Engineer: The target is a ComF family protein from Bacteroidales, possibly just one domain, and the binder is a 72-residue helical minibinder.

Target: MKNPFATMKLSVVLKDFISLFYPQLCVGCSEALVGDELFFCSECLQQLPKTNHHLHPNNAAFEQLAGKFPIQKACAYLYYNKGGLGQTTITSIKYHGNIALGEWIGRYLAEELKSSGFFESIECIIPVPLHKSKLRKRGFNQSEAIAKGISAITGIPMETQTLYRKQANTTQTKKGLYDRWKNTEGLFLTKNNDQLANQHILLLDDVLTTGSTLEACARALLQTPNLKISVLTVAIA

Starting binder: NELLRFLNYLYLIKDDIDDDDELRKELKKIARKLAKQNGDDEDLQEVIDAMDSDDDDELDQRIFRAIRRARR

Predicted complex (target, then binder):
């Protein structure tokens, strides 16, 4: 004989059973997130390879950039170690399309850096623009996602329309190769940059490697009268 | 360091090779020459191979590895 209550209990059990197959997974270790955890479990958050650059003005990111252009301060939040959480964080944002992670990590690091006064005197955030081919392929600019998270915590507005990446033509690119890799002029351009005059901006990118991208961006921006530039990246390689 | 300078420049302009086959070809020629000059550097050979890949993560990782190896 059929039990009508068995049918009702089956639907409740099925709902509970299905929820076991849709857990949110930690970006770092792939274990199920519990409680109020977002993106990272508590263990992986504790294991983030933090540099603490915000506590030391003469940190490695600053030292790397200081000879390239006039810079006020610099911080890279994490070490980018192969196989480590720094690499995993960047890879997840950049190549796995996790825009929400980008915004979240921006909020997370901004809360930590804010207490040190790192954002004092900074008046706008300028994310490094993505090349149009990568924007087509990826669908978003990871630096903009991170900047959005930082802006949400600090209240500092984003500026995304002043700095842009120019696609180099074959002739100009060959000139750069012929000059033994020194002609980077014109790879980044500015428009309407007079609105930034006398401001202190934060130039933001996901990873600091050699600083060549940040230097090219800064040189384009420094055509602006009395501009001060600070730098923040999520990781340093 | 000539290798490090090349790798820095490659990282800056790598996105241009997606739309410019002549640029990709020229960069690969330079990379092959530098690899021979540096004892057939295996990291640089992996960079060369990745320049034809659709996997942006792979190219970035191989360039990062080559840069770290070239730093002293």
């Amino acid at each position: 004989m059929k039990n009508p209550f068995a049918t009702m209990k089956l639907s409740v059990v099925l709902k509970d059973f299905i929820s076991l197959f849709y857990p949110q997974l930690c970006v770092g270790c792939s274990e199920a997130l519990v409680g109020d955890e977002l993106f990272f479990c508590s263990e992986c958050l504790q294991q983030l390879p933090k540099t603490n650059h915000h506590l030391h003005p003469n940190n490695a990111a600053f030292e790397q950039l200081a000879g390239k252009f006039p810079i006020q301060k610099a911080c890279a939040y994490l070490y980018y170690n192969k196989g480590g959480l720094g690499q995993t964080t960047i890879t997840s944002i950049k190549y796995h399309g996790n825009i929400a992670l980008g915004e979240w990590i921006g909020r997370y690091l901004a809360e930590e850096l804010k207490s040190s006064g790192f954002f004092e005197s900074i008046e706008c955030i300028i994310p490094v623009p993505l090349h149009k081919s990568k924007l087509r392929k990826r669908g978003f600019n990871q630096s903009e996602a991170i900047a959005k998270g930082i802006s949400a915590i600090t209240g500092i507005p984003m500026e995304t329309q002043t700095l842009y990446r120019k696609q180099a033509n074959t002739t100009q690119t060959k000139k750069g190769l012929y000059d033994r890799w020194k002609n980077t002029e014109g790879l980044f351009l500015t428009k309407n940059n007079d609105q930034l005059a006398n401001q202190h901006i934060l130039l933001l990118d996901d990873v600091l490697t050699t600083g060549s991208t940040l230097e090219a961006c800064a040189r384009a921006l420094l055509q602006t009268p009395n501009l001060k530039i600070s730098v923040l990246t999520v990781a340093i390689a | 360091n000539e290798l490090l300078r090349f790798l820095n420049y490659l990282y800056l302009i790598k996105d241009d090779i997606d739309d410019d086959d002549e640029l990709r070809k020229e960069l690969k020629k330079i990379a092959r020459k530098l690899a021979k000059q540096n004892g057939d550097d295996e990291d640089l050979q992996e960079v060369i191979d990745a320049m034809d890949s659709d996997d942006d993560d792979e190219l970035d990782q191989r360039i990062f590895r080559a840069i770290r190896r070239a730093r002293r």

Where do they meet?

Analyst: Binder helices 1, 2 and 4 cover a site containing the target's aromatic Y80, Y95 and W181 and basic K94, K134 and R165. All structures and binding outcomes here are computed predictions, not measurements.

Engineer: Do L12Q, Q61D and R65A leave the target bound more firmly?

Analyst: No, less firmly, by prediction. Helix 1's L12 originally packs against target T184, L187 and T213, and helix 4's Q61 hydrogen-bonds to Y80 and Q87. The variant has no reliable pose, so the cause is unclear. The start remains the working design.

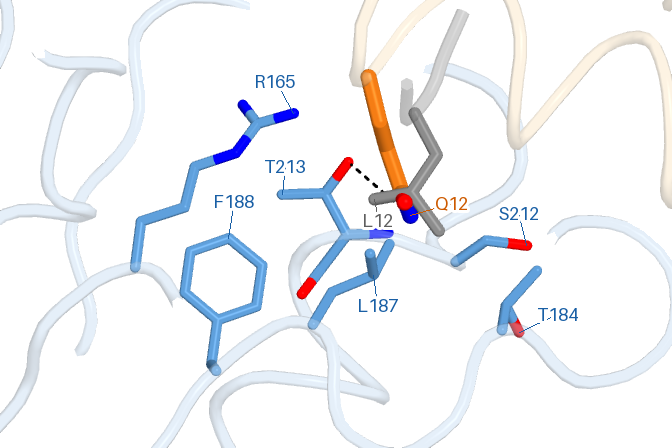
L12Q near target R165, T184, L187 and T213, with the old side chain gray, the new orange and target residues blue. These views use one predicted model apiece and draw its polar contacts as dashes; the text counts only contacts that most of the models share.

Engineer: D60E and R68I in helix 4: good idea or bad for binding?

Analyst: Good, predicted affinity rises, and both stay. The longer E60 keeps the salt bridge to target K94 and also reaches K134 and R138. I68 rests against Y80 and A237, which arginine only grazes. Either swap could help.

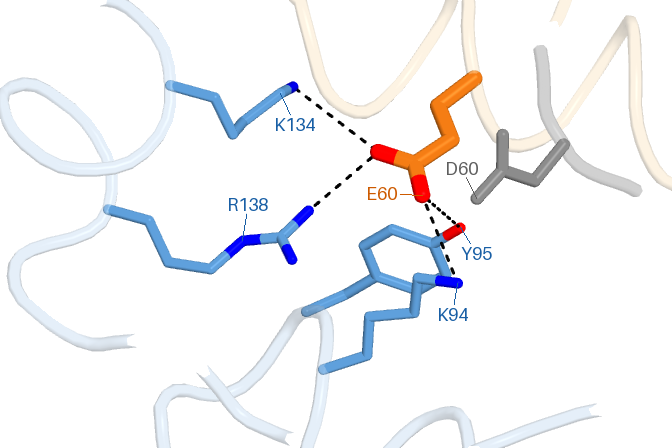
D60E with target K94, Y95, K134 and R138.

Engineer: Do D15S, L23P and I30A leave binding unchanged?

Analyst: No, predicted binding falls sharply, so they are dropped. In helix 1, S15 loses aspartate's salt bridge to target K134. In helix 2, A30 gives up W181 for Y178, and proline at 23 may distort the backbone.

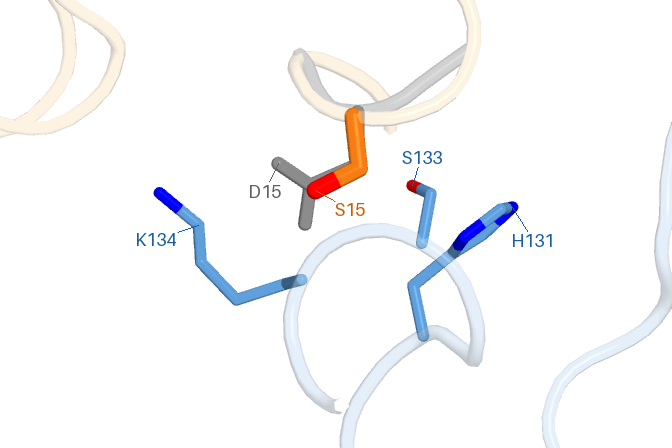
D15S with target H131, S133 and K134.

Engineer: Would L27F and D57E compromise the binder's hold?

Analyst: Yes, the modelled hold weakens, and neither is kept. Helix 2's F27 extends its packing from target L177 to Y178 and W181, but helix 4's E57 loses aspartate's salt bridges to K134 and R138, which may outweigh that.

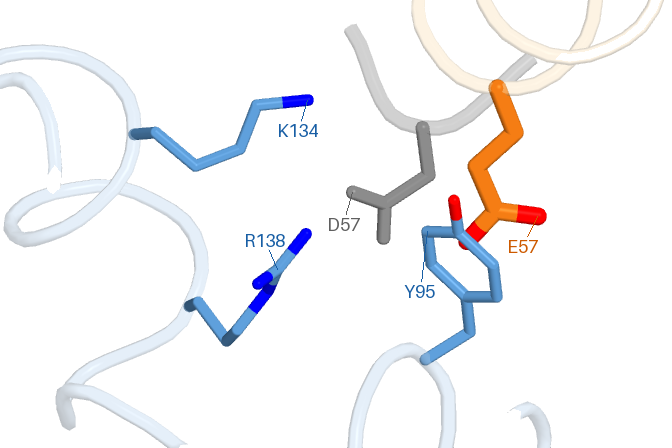
D57E with target Y95, K134 and R138.

Engineer: Predict how I13Q with D57E affects complex formation.

Analyst: It is predicted to be strongly disfavoured, so the working design stands. Helix 1's I13 packs on target L187, whereas glutamine hardly reaches it. E57 again lacks those salt bridges, despite gaining T91 and a hydrogen bond to H96.

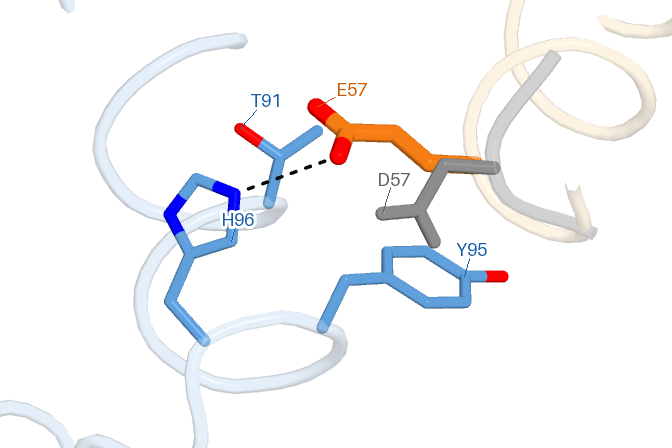
D57E with target T91, Y95 and H96, the old binder overlaid on the new pose.

Engineer: Classify binding with N8G, Y9L and D57E: increased, decreased or unchanged?

Analyst: Increased, in the prediction, and all three carry forward. In helix 1, G8 surrenders a hydrogen bond to target T210, while L9 trades tyrosine's T173 and G176 contacts for Y178 and K182, keeping W181. E57 lies against T91 and Y95. Smaller side chains may let helix 1 settle better, since E57 alone hardly explains the turnaround.

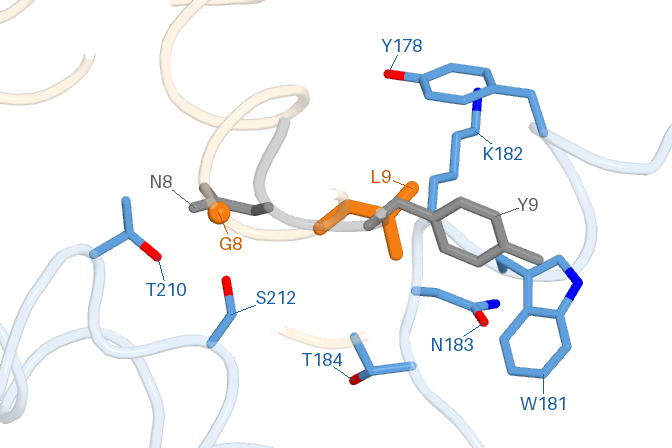
Y9L and N8G with target Y178, W181, K182, T210 and S212.

Engineer: Is the target held more firmly with D18N and E26P?

Analyst: No, far less firmly in the model, so both go. Binder position 18 has no stable contact either way. P26 loses glutamate's packing on target L177, and proline, lacking a backbone amide hydrogen, probably disrupts helix 2.

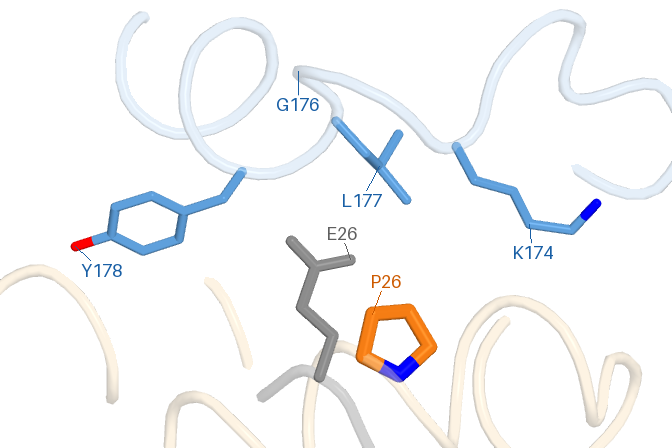
E26P with target K174, G176, L177 and Y178.

Engineer: Y11T and E57N: good idea or bad?

Analyst: Bad, predicted binding drops, and they are discarded. Helix 1's Y11 hydrogen-bonds to target K94, while threonine merely brushes T209 and T213. N57 keeps Y95 but loses T91. Both side chains may be too short.

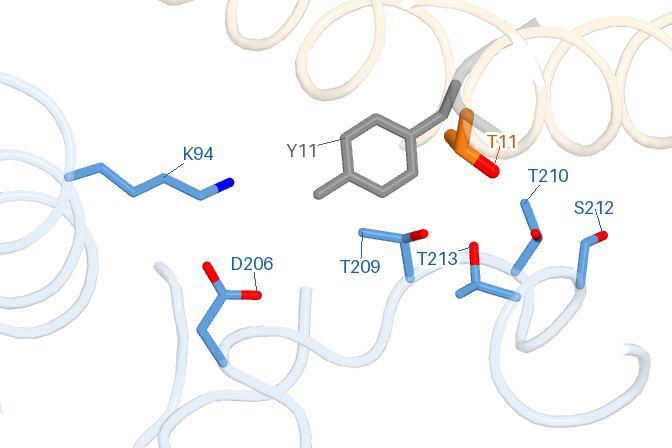
Y11T with target K94, T209 and T213.

Engineer: Is binding unchanged by E60D, Q61I and R71Q, all in helix 4?

Analyst: No, computed binding goes far down, and none stays. D60 exchanges the salt bridge to target K94 for one to K134. Q71 retains a hydrogen bond to T209's backbone but loses Q64 and A237. I61's new packing on Y95 apparently cannot compensate.

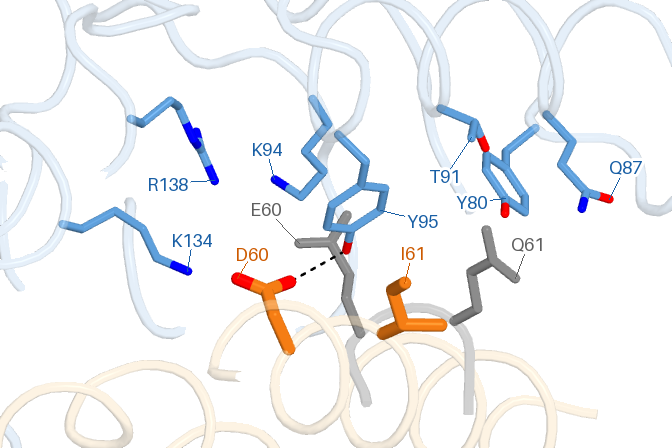
E60D and Q61I with target K94, Y95 and K134.

Engineer: Would L27F with F64I compromise the hold?

Analyst: Unlikely; it is predicted to tighten, and both join the working design. Binder L27 only skims target Y178, whereas the larger aromatic ring packs against Y178 and W181. Helix 4's I64 keeps Y80 and T209 but loses V207 and A237. F27 looks helpful, though step 4 suggests context matters.

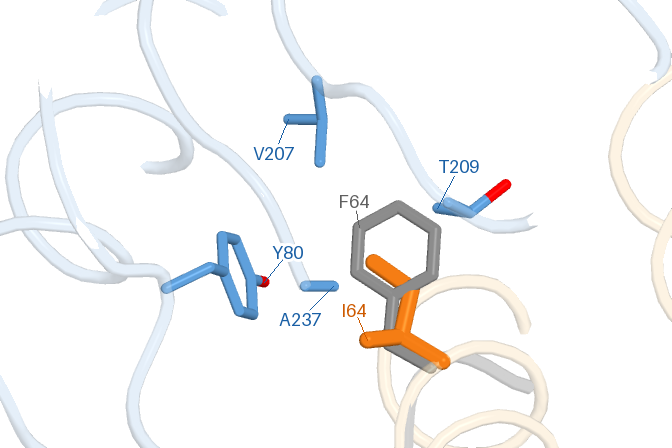
F64I with target Y80, V207, T209 and A237.

Engineer: What do you predict for complex formation with G8S and R71N?

Analyst: It is predicted to be disfavoured, so neither is adopted. S8 gains a hydrogen bond to target T210, but N71 loses arginine's bonds to the T209 and A237 backbones. Asparagine probably cannot reach them.

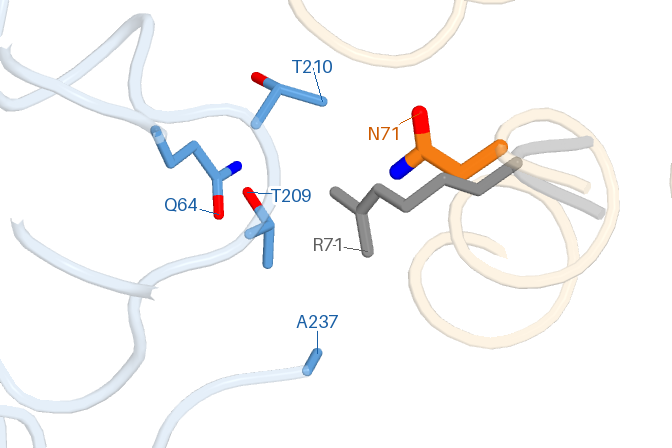
R71N with target Q64, T209, T210 and A237.

Engineer: Classify the effect of G8Q and L12W.

Analyst: Predicted binding is greatly decreased, and both are dropped. Unlike glycine, Q8 hydrogen-bonds to target T209, T210 and T213. W12 keeps leucine's contacts and adds W181. These gains don't explain the result, though crowding is possible.

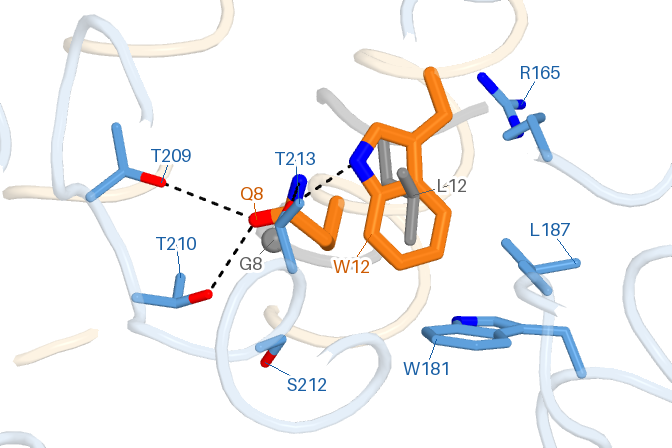
L12W and G8Q with target W181, L187, T209, T210 and T213.

Engineer: Do L9N and I13D bind the target more firmly?

Analyst: No, less firmly, as modelled, so the working design stands. N9 hydrogen-bonds to target W181's backbone but loses Y178. D13 trades W181 packing for salt bridges to R165 and R180. Those bonds may not repay the cost of shielding polar groups from water.

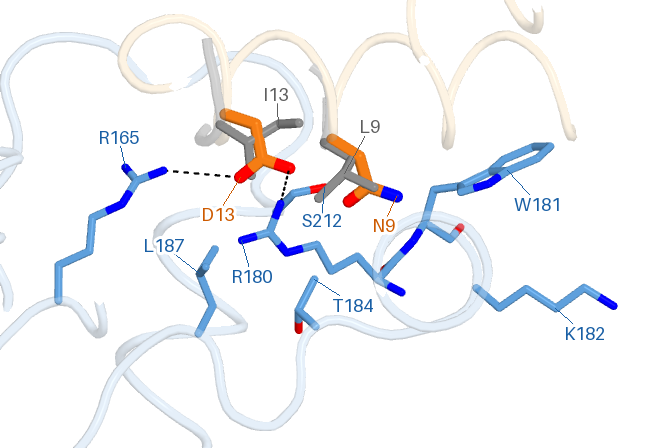
L9N and I13D with target R165, R180 and W181.

Engineer: E2F and D19Q in helix 1: good or bad?

Analyst: Neither, really. Predicted binding holds about steady, and they aren't kept. F2 packs on target Y178, which glutamate scarcely meets, while Q19 touches S133 without aspartate's hydrogen bond. The effects may be small or may cancel.

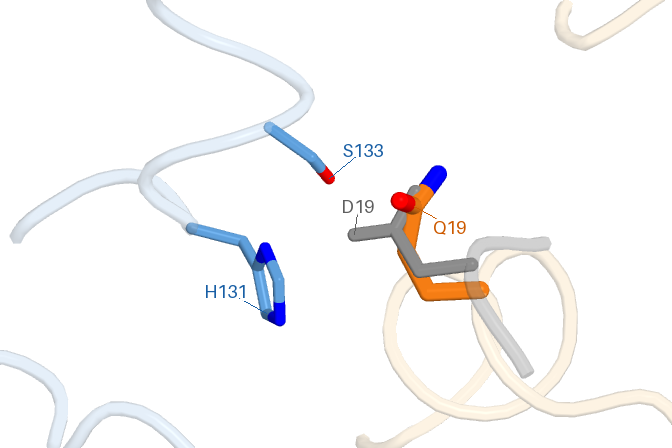
D19Q with target H131 and S133.

Engineer: Do I13Q, Q61I and R65H leave binding unchanged?

Analyst: No, predicted binding goes up, and all three stay. Q13 replaces packing on target W181 with a hydrogen bond to its backbone, and contacts L187. I61 packs on T91, which glutamine barely reaches. Helix 4's H65 removes arginine's positive charge beside K82 and hydrogen-bonds to Q87. I13Q and Q61I each appear in an earlier losing step, so their partners or surroundings likely matter.

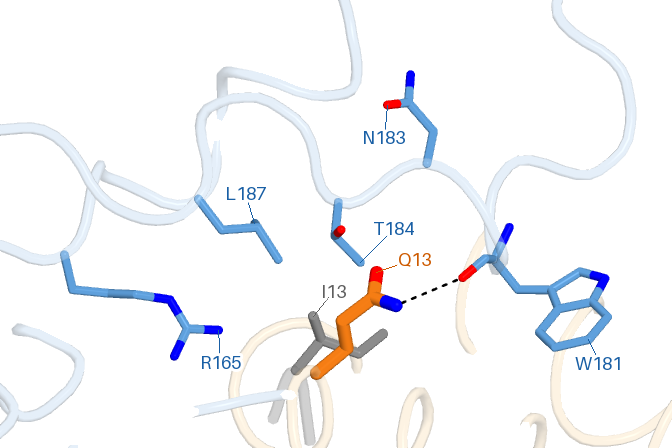
I13Q with target R165, W181, T184 and L187.

Engineer: Which design is best overall?

Analyst: This last one, predicted to bind far better than the start, with a confidently modelled interface. It carries N8G, Y9L, I13Q, L27F, D57E, D60E, Q61I, F64I, R65H and R68I.

Final binder: NELLRFLGLLYLQKDDIDDDDELRKEFKKIARKLAKQNGDDEDLQEVIDAMDSDDDEELEIRIIHAIIRARR

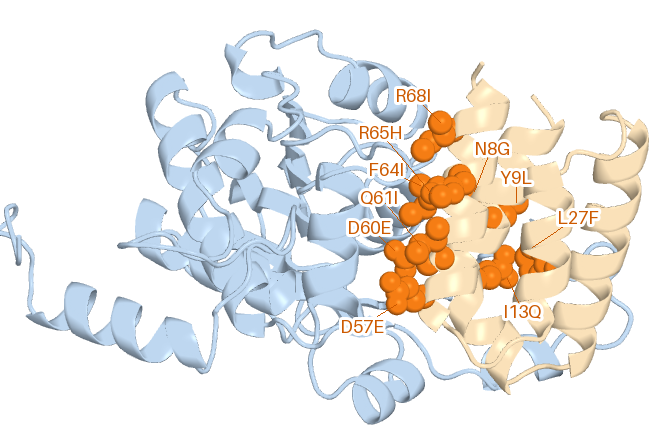
The final complex, with the target pale blue, the binder pale orange and changed side chains as orange spheres.

Engineer: So what does this target want?

Analyst: The predictions favor hydrophobic side chains at binder positions 6, 9, 27 and 30 around target W181, and leucine at 12 against L187 and F188. Binder acids at 16, 18, 56 and 60 pair with the target's R165, K134, K137 and K94. Along helix 4, they favor glutamate at 57 beside Y95, isoleucines against T91, Y80 and A237, histidine at 65 near K82, and a long arginine at 71 reaching the target backbone.

They argue against prolines in helix 2, added bulk at binder positions 8 and 12 together, and shortening 11, 60 or 71. Because every step combines swaps, these preferences remain inferences, and extra contacts alone do not ensure better predicted binding.